Researcher: The target is an HPF/RaiA family ribosome-associated protein from a Deltaproteobacteria bacterium, and the design is a 78-residue minibinder.

Target: MKMPLEISSRKVELSQEIRDLIQEKSEKLDHLYDDIVRCRVIIDMPHRSQRSGTFYEVRLDLTVPGGEVIVRQEPGEDLYVAIFNSFEVAQRRLKDYAGKRRGEVKLHTEKPIAQVAKIFHDEGYGFLVTPDGREIYFHENALLNGKFKDLEMGRAVQFVEREGDEGPQASSITLL

Starting design: SEEEERRRRLEEKLAEMQRRYQELKAAGELTTEKMREFIAQFALFDEDDELGDEAFALRQAMLEALREAQRRRRERQQ

The predicted pose of the binder on its target:
Amino acid sequence: MKMPLEISSRKVELSQEIRDLIQEKSEKLDHLYDDIVRCRVIIDMPHRSQRSGTFYEVRLDLTVPGGEVIVRQEPGEDLYVAIFNSFEVAQRRLKDYAGKRRGEVKLHTEKPIAQVAKIFHDEGYGFLVTPDGREIYFHENALLNGKFKDLEMGRAVQFVEREGDEGPQASSITLL
Amino acid sequence: SEEEERRRRLEEKLAEMQRRYQELKAAGELTTEKMREFIAQFALFDEDDELGDEAFALRQAMLEALREAQRRRRERQQ
Repeated sequence: MKMPLEISSRKVELSQEIRDLIQEKSEKLDHLYDDIVRCRVIIDMPHRSQRSGTFYEVRLDLTVPGGEVIVRQEPGEDLYVAIFNSFEVAQRRLKDYAGKRRGEVKLHTEKPIAQVAKIFHDEGYGFLVTPDGREIYFHENALLNGKFKDLEMGRAVQFVEREGDEGPQASSITLL
Repeated sequence: SEEEERRRRLEEKLAEMQRRYQELKAAGELTTEKMREFIAQFALFDEDDELGDEAFALRQAMLEALREAQRRRRERQQ
């Protein structure tokens, strides 16, 4: 089924590459979620300055039964990246929306929360502690945001635990 | 099994992408061109599973880092 797709651009001419991306991504959403009533893509360039450069604002408005899912991205310099990411975020938001309506529980759990317990700055690793007291090793490359050198004990994080060659370790860490 | 080996290969690919991202971020070389290259690789992680969740988190972190890098470059040019 084809959901209606509306593209509104203000002060921005859209290249064929951008139109093709929007079409491809919207078709993916329509295939994944058959109850989307309408998809609107709103693109604007609200500020232009020789010093600041060009910024694009992208908003997705997805009309679904019982409400709307709205995705706004921070202004960015590349329209392709902004649109791509907006649709990826929208897909995640629609998944959460659909799960809440049906009362579904994910087969995998939400990411656990821990605190930074030990940091070996010069060696490039550390340990997390979970609420039940387990210590979990992490390498600095597991840290997705922020800087390892600025990391402090007690910082709350979300993480993914995987089996490593020497036992469990955190493979992805998001500072909260 | 074949499924376990496929998953191991995807885990390895994601770890490689994460290492590459950290190198680019540390060197101040994260650009939109590099981000577009990563976007093509993220297509491998399009399933609703743990690796897909990790790939999404990495992509969001990369986008935040890209915006910060672009902001710093503009400030230096002023």

How does it sit?

Modeller: On three helices. The first hydrogen-bonds to the backbone of the target's 141–146 stretch. The second packs against target Y80, V81 and F84, flanked by salt bridges. The third runs along target N85, E88 and R92 and also reaches R162. All structures and binding outcomes here are computed, and none has been measured.

Researcher: What does the first trial, R74->Y in the binder's third helix, do?

Modeller: Predicted binding is essentially unchanged, so the starting design remains the incumbent, the best so far. Arginine pairs with target E77, hydrogen-bonds to the S52 backbone and rests against S52 and F55. Tyrosine keeps only the S52 packing, suggesting the other contacts are dispensable.

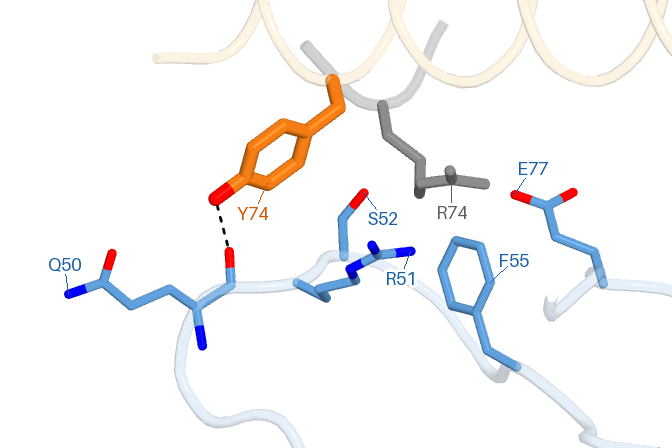
R74->Y near target S52, F55 and E77, with the old side chain gray, the new one orange and target residues blue. Dashes in these pictures mark polar contacts in a single prediction; the description keeps to bonds found in a majority of the models.

Researcher: And D53->P, early in that helix?

Modeller: A large predicted loss. Aspartate forms a salt bridge with target R92, whereas the variant has no reliable placement. Proline removes the charge and constrains the backbone, and either could matter.

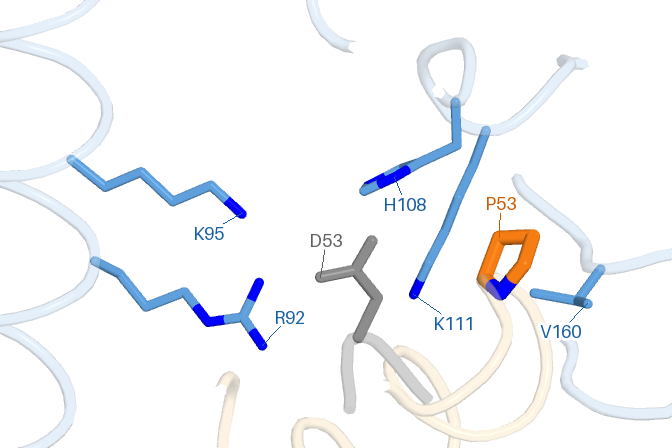
D53->P laid onto the incumbent's pose, near target R92, K95 and K111.

Researcher: What about D53->M/R67->E?

Modeller: The modelled interface deteriorates sharply, leaving the pose uncertain. Methionine cannot pair with target R92, and glutamate puts a negative charge where arginine pairs with target E74. Both D53 replacements remove an acid, but this trial cannot apportion blame.

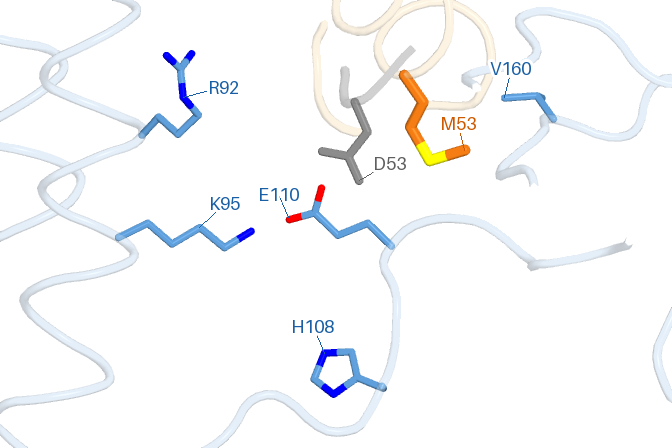
D53->M near target R92, K95 and H108.

Researcher: How does E11->A/F56->L fare?

Modeller: Predicted binding is much weaker. E11, in the first helix, lies against target R162, while F56, in the third, covers target E88, V89 and R92. Smaller side chains may leave those surfaces poorly covered, though the variant's placement is too doubtful to tell.

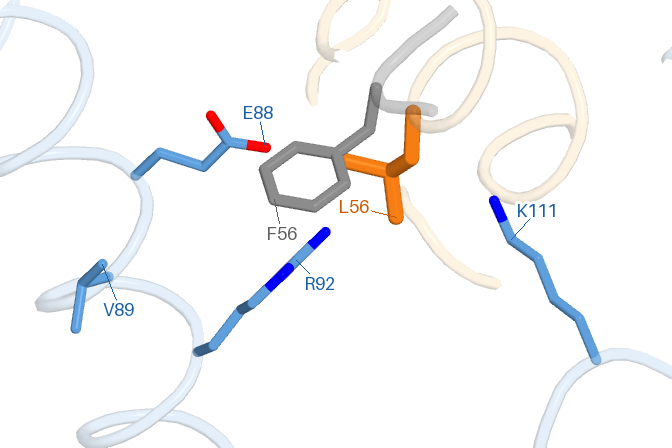
F56->L near target E88, V89 and R92.

Researcher: Next is D46->Y/R67->I.

Modeller: It is inferior by the score, with no dependable pose. D46, in the second helix, pairs with target K28, and R67 with target E74. Neutral replacements cannot form either salt bridge, which plausibly explains the loss.

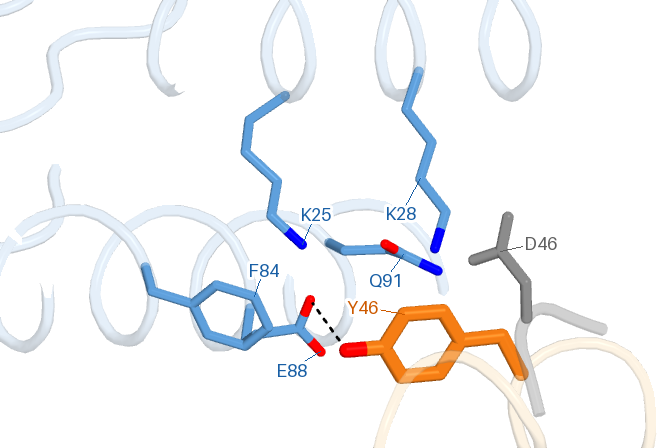
D46->Y near target K25, K28 and F84.

Researcher: Does Q70->L, late in the third helix, change much?

Modeller: Predicted binding is greatly reduced, and the model cannot settle on a pose. Glutamine rests against target E77. A polar amide may suit that acidic neighbour better than leucine, but this contact hardly explains so large a drop.

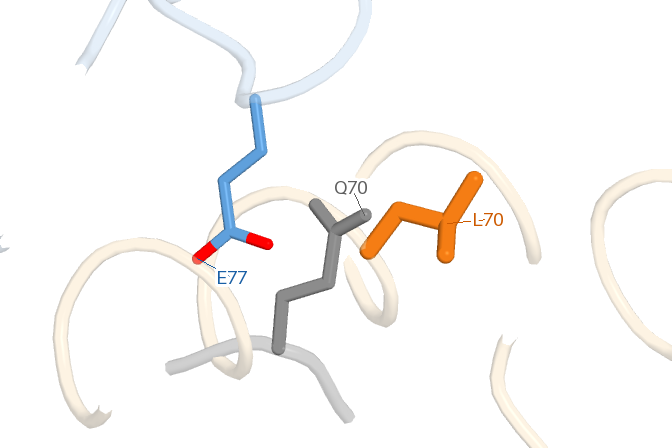
Q70->L laid onto the incumbent's pose, beside target E77.

Researcher: And I39->Q/Q60->L?

Modeller: The modelled interface deteriorates, and its geometry becomes uncertain. I39, in the second helix, packs against target F84; Q60, in the third, hydrogen-bonds to target N85. The pair makes a hydrophobic contact polar and removes a hydrogen-bonding group, so either could be responsible.

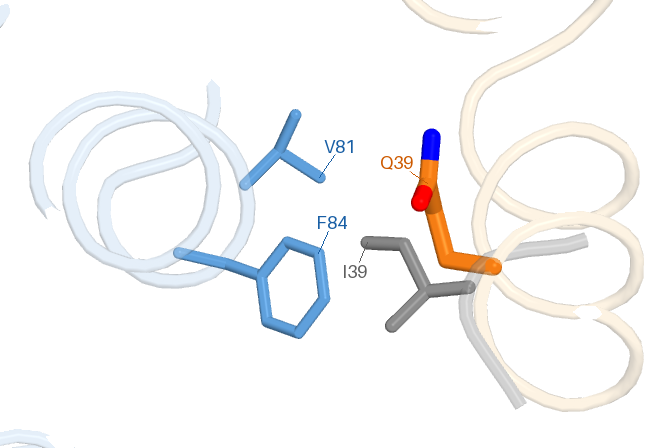
I39->Q laid onto the incumbent's pose, near target V81 and F84.

Researcher: What happens with A57->D, in the third helix?

Modeller: A predicted gain, making this the incumbent. Alanine only grazes target K111 and L144, whereas aspartate forms salt bridges with target R92 and K111. Binder D53 loses its own bridge to R92, so the benefit probably comes from engaging K111.

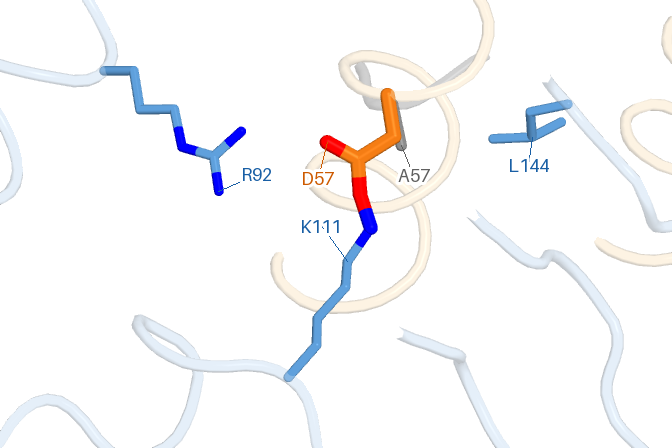
A57->D near target R92, K111 and L144.

Researcher: On that background, what of Q18->R in the first helix?

Modeller: Predicted binding is weaker, so Q18 stays. Glutamine hydrogen-bonds to the backbone of target N141 and S171. Arginine keeps the S171 bond and lies against L144, but drops N141, and binder D57 loses its bridge to target R92. The shorter, neutral amide seems to fit better.

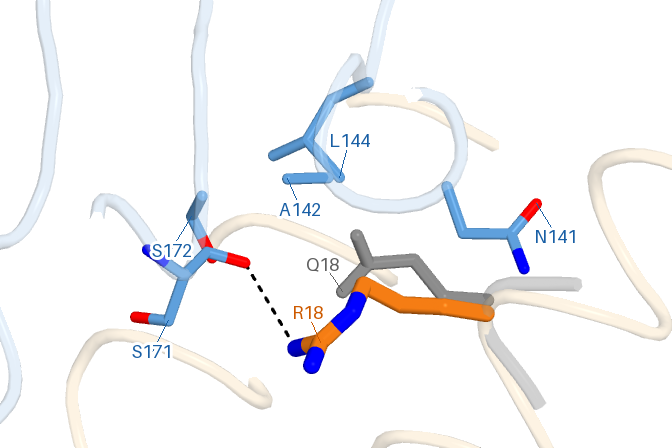
Q18->R near target N141, L144 and S171.

Researcher: And R59->L, in the third helix?

Modeller: The modelled interface improves greatly, and the mutation is kept. Arginine packs against target F84 and E88 and forms a salt bridge with E88. Leucine retains the packing without the bridge, and binder F56 gains contact with E88. Binder Q18 loses its bond to target N141, and I39 its contact with target Y80. A compact hydrophobic group beside F84 is apparently worth more than all that.

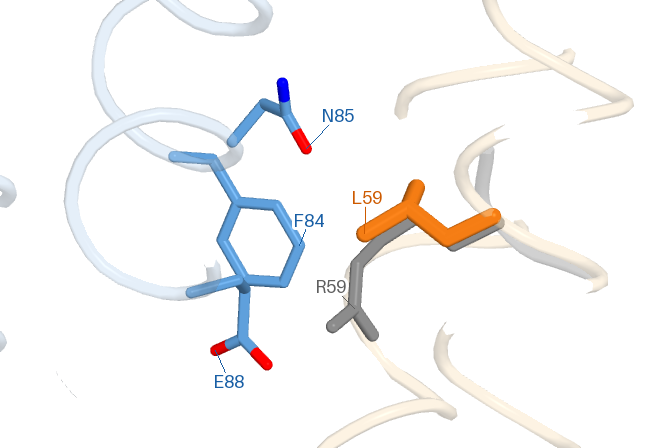
R59->L near target F84, N85 and E88.

Researcher: How about E50->K, near the start of that helix?

Modeller: Predicted binding is about the same, and the incumbent stands. Glutamate has no consistent partner here. Lysine hydrogen-bonds to the backbone of target E161, and binder I39 regains target Y80, but extra contacts need not bring a gain.

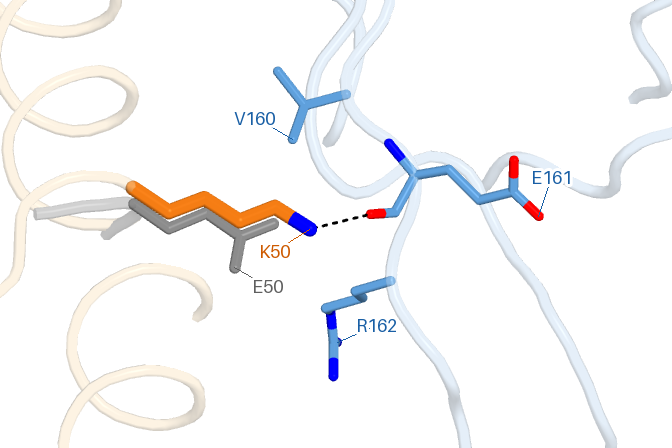
E50->K near target V160, E161 and R162.

Researcher: What does T32->S/F42->M do in the second helix?

Modeller: It is superior by the score, and both mutations carry forward. Serine rests against target D78, as threonine does. Methionine packs against target F84, which phenylalanine scarcely reaches, and binder Q18 gains a hydrogen bond to target S172. Methionine's flexibility may help, but neither mutation is tested alone.

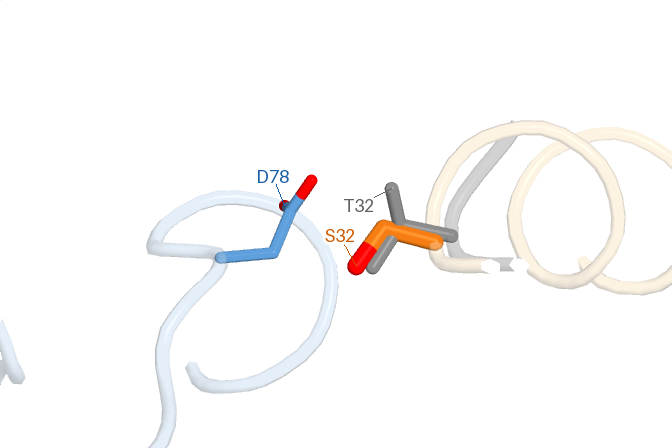
T32->S beside target D78.

Researcher: And R19->K/M35->E?

Modeller: Predicted binding is far weaker, with no trustworthy pose. R19, in the first helix, lies against target N141, and M35, in the second, against target V81. Lysine conserves the charge, while glutamate brings an acid to a hydrophobic contact. That makes M35->E the likelier cause, though it is not isolated.

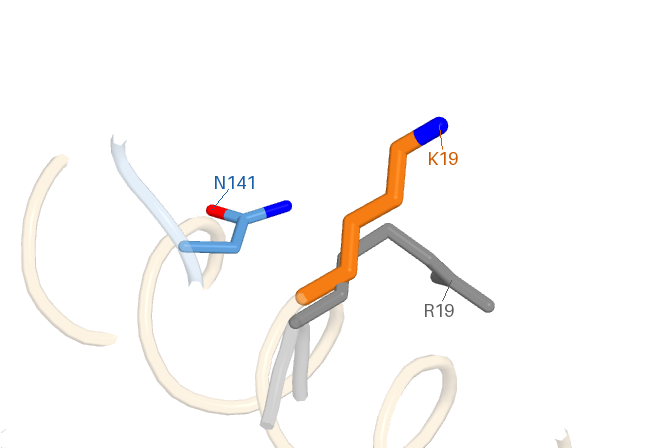
R19->K laid onto the incumbent's pose, beside target N141.

Researcher: What about D49->E/L51->F, where the third helix begins?

Modeller: Predicted binding is improved, giving a new incumbent. Glutamate preserves aspartate's salt bridge with target K95, and phenylalanine replaces leucine against target R162, while binder R19 leaves target N141. Longer reach or an aromatic face against arginine could help, but the partners are the same and the cause stays unclear.

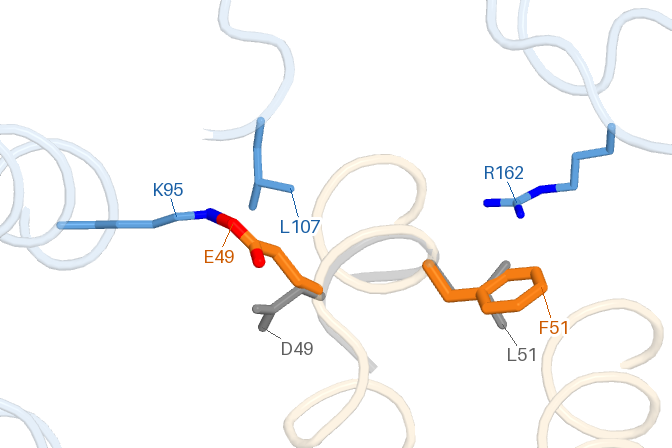
D49->E/L51->F near target K95, L107 and R162.

Researcher: And Q22->P, in the first helix?

Modeller: A predicted loss, so it is discarded. Glutamine packs against target N141 and hydrogen-bonds to the L143 backbone. Proline makes no lasting contact and may also distort the helix.

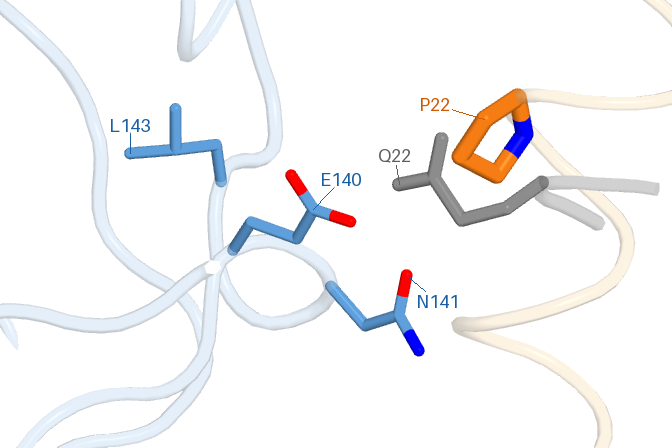
Q22->P near target E140, N141 and L143.

Researcher: Which design comes out best?

Modeller: The one carrying T32->S/F42->M/D49->E/L51->F/A57->D/R59->L. Its modelled interface is confidently placed and far superior to the start by the score.

Final design: SEEEERRRRLEEKLAEMQRRYQELKAAGELTSEKMREFIAQMALFDEDEEFGDEAFDLLQAMLEALREAQRRRRERQQ

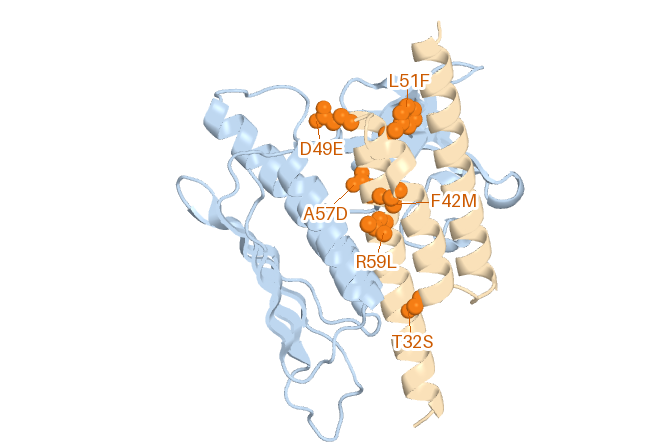
The final complex, with the target pale blue, the binder pale orange and side chains that differ from the start as orange spheres.

Researcher: So what does this target want from a binder?

Modeller: The predictions favor hydrophobic side chains at binder positions 35, 39, 42 and 59 over target V81 and F84, with F56 against target V89 and R92. Leucine at 59 gives the largest single predicted gain.

They also favor acids facing the target's basic residues. In the final model, binder D46 pairs with K28, E49 with K95, D53 again with R92, D57 with K111, and E50 and E54 with R162. Binder R36 and R67 meet target acids, while glutamines at 18, 22, 60 and 70 supply polar contacts. Support for several of these comes only from paired mutations or the modelled structure. Positions 50 and 74 each tolerate the replacement tried.

The predictions argue against proline at 22 or 53, arginine at 18, leucine at 70 and, less certainly, polar groups at 35 or 39.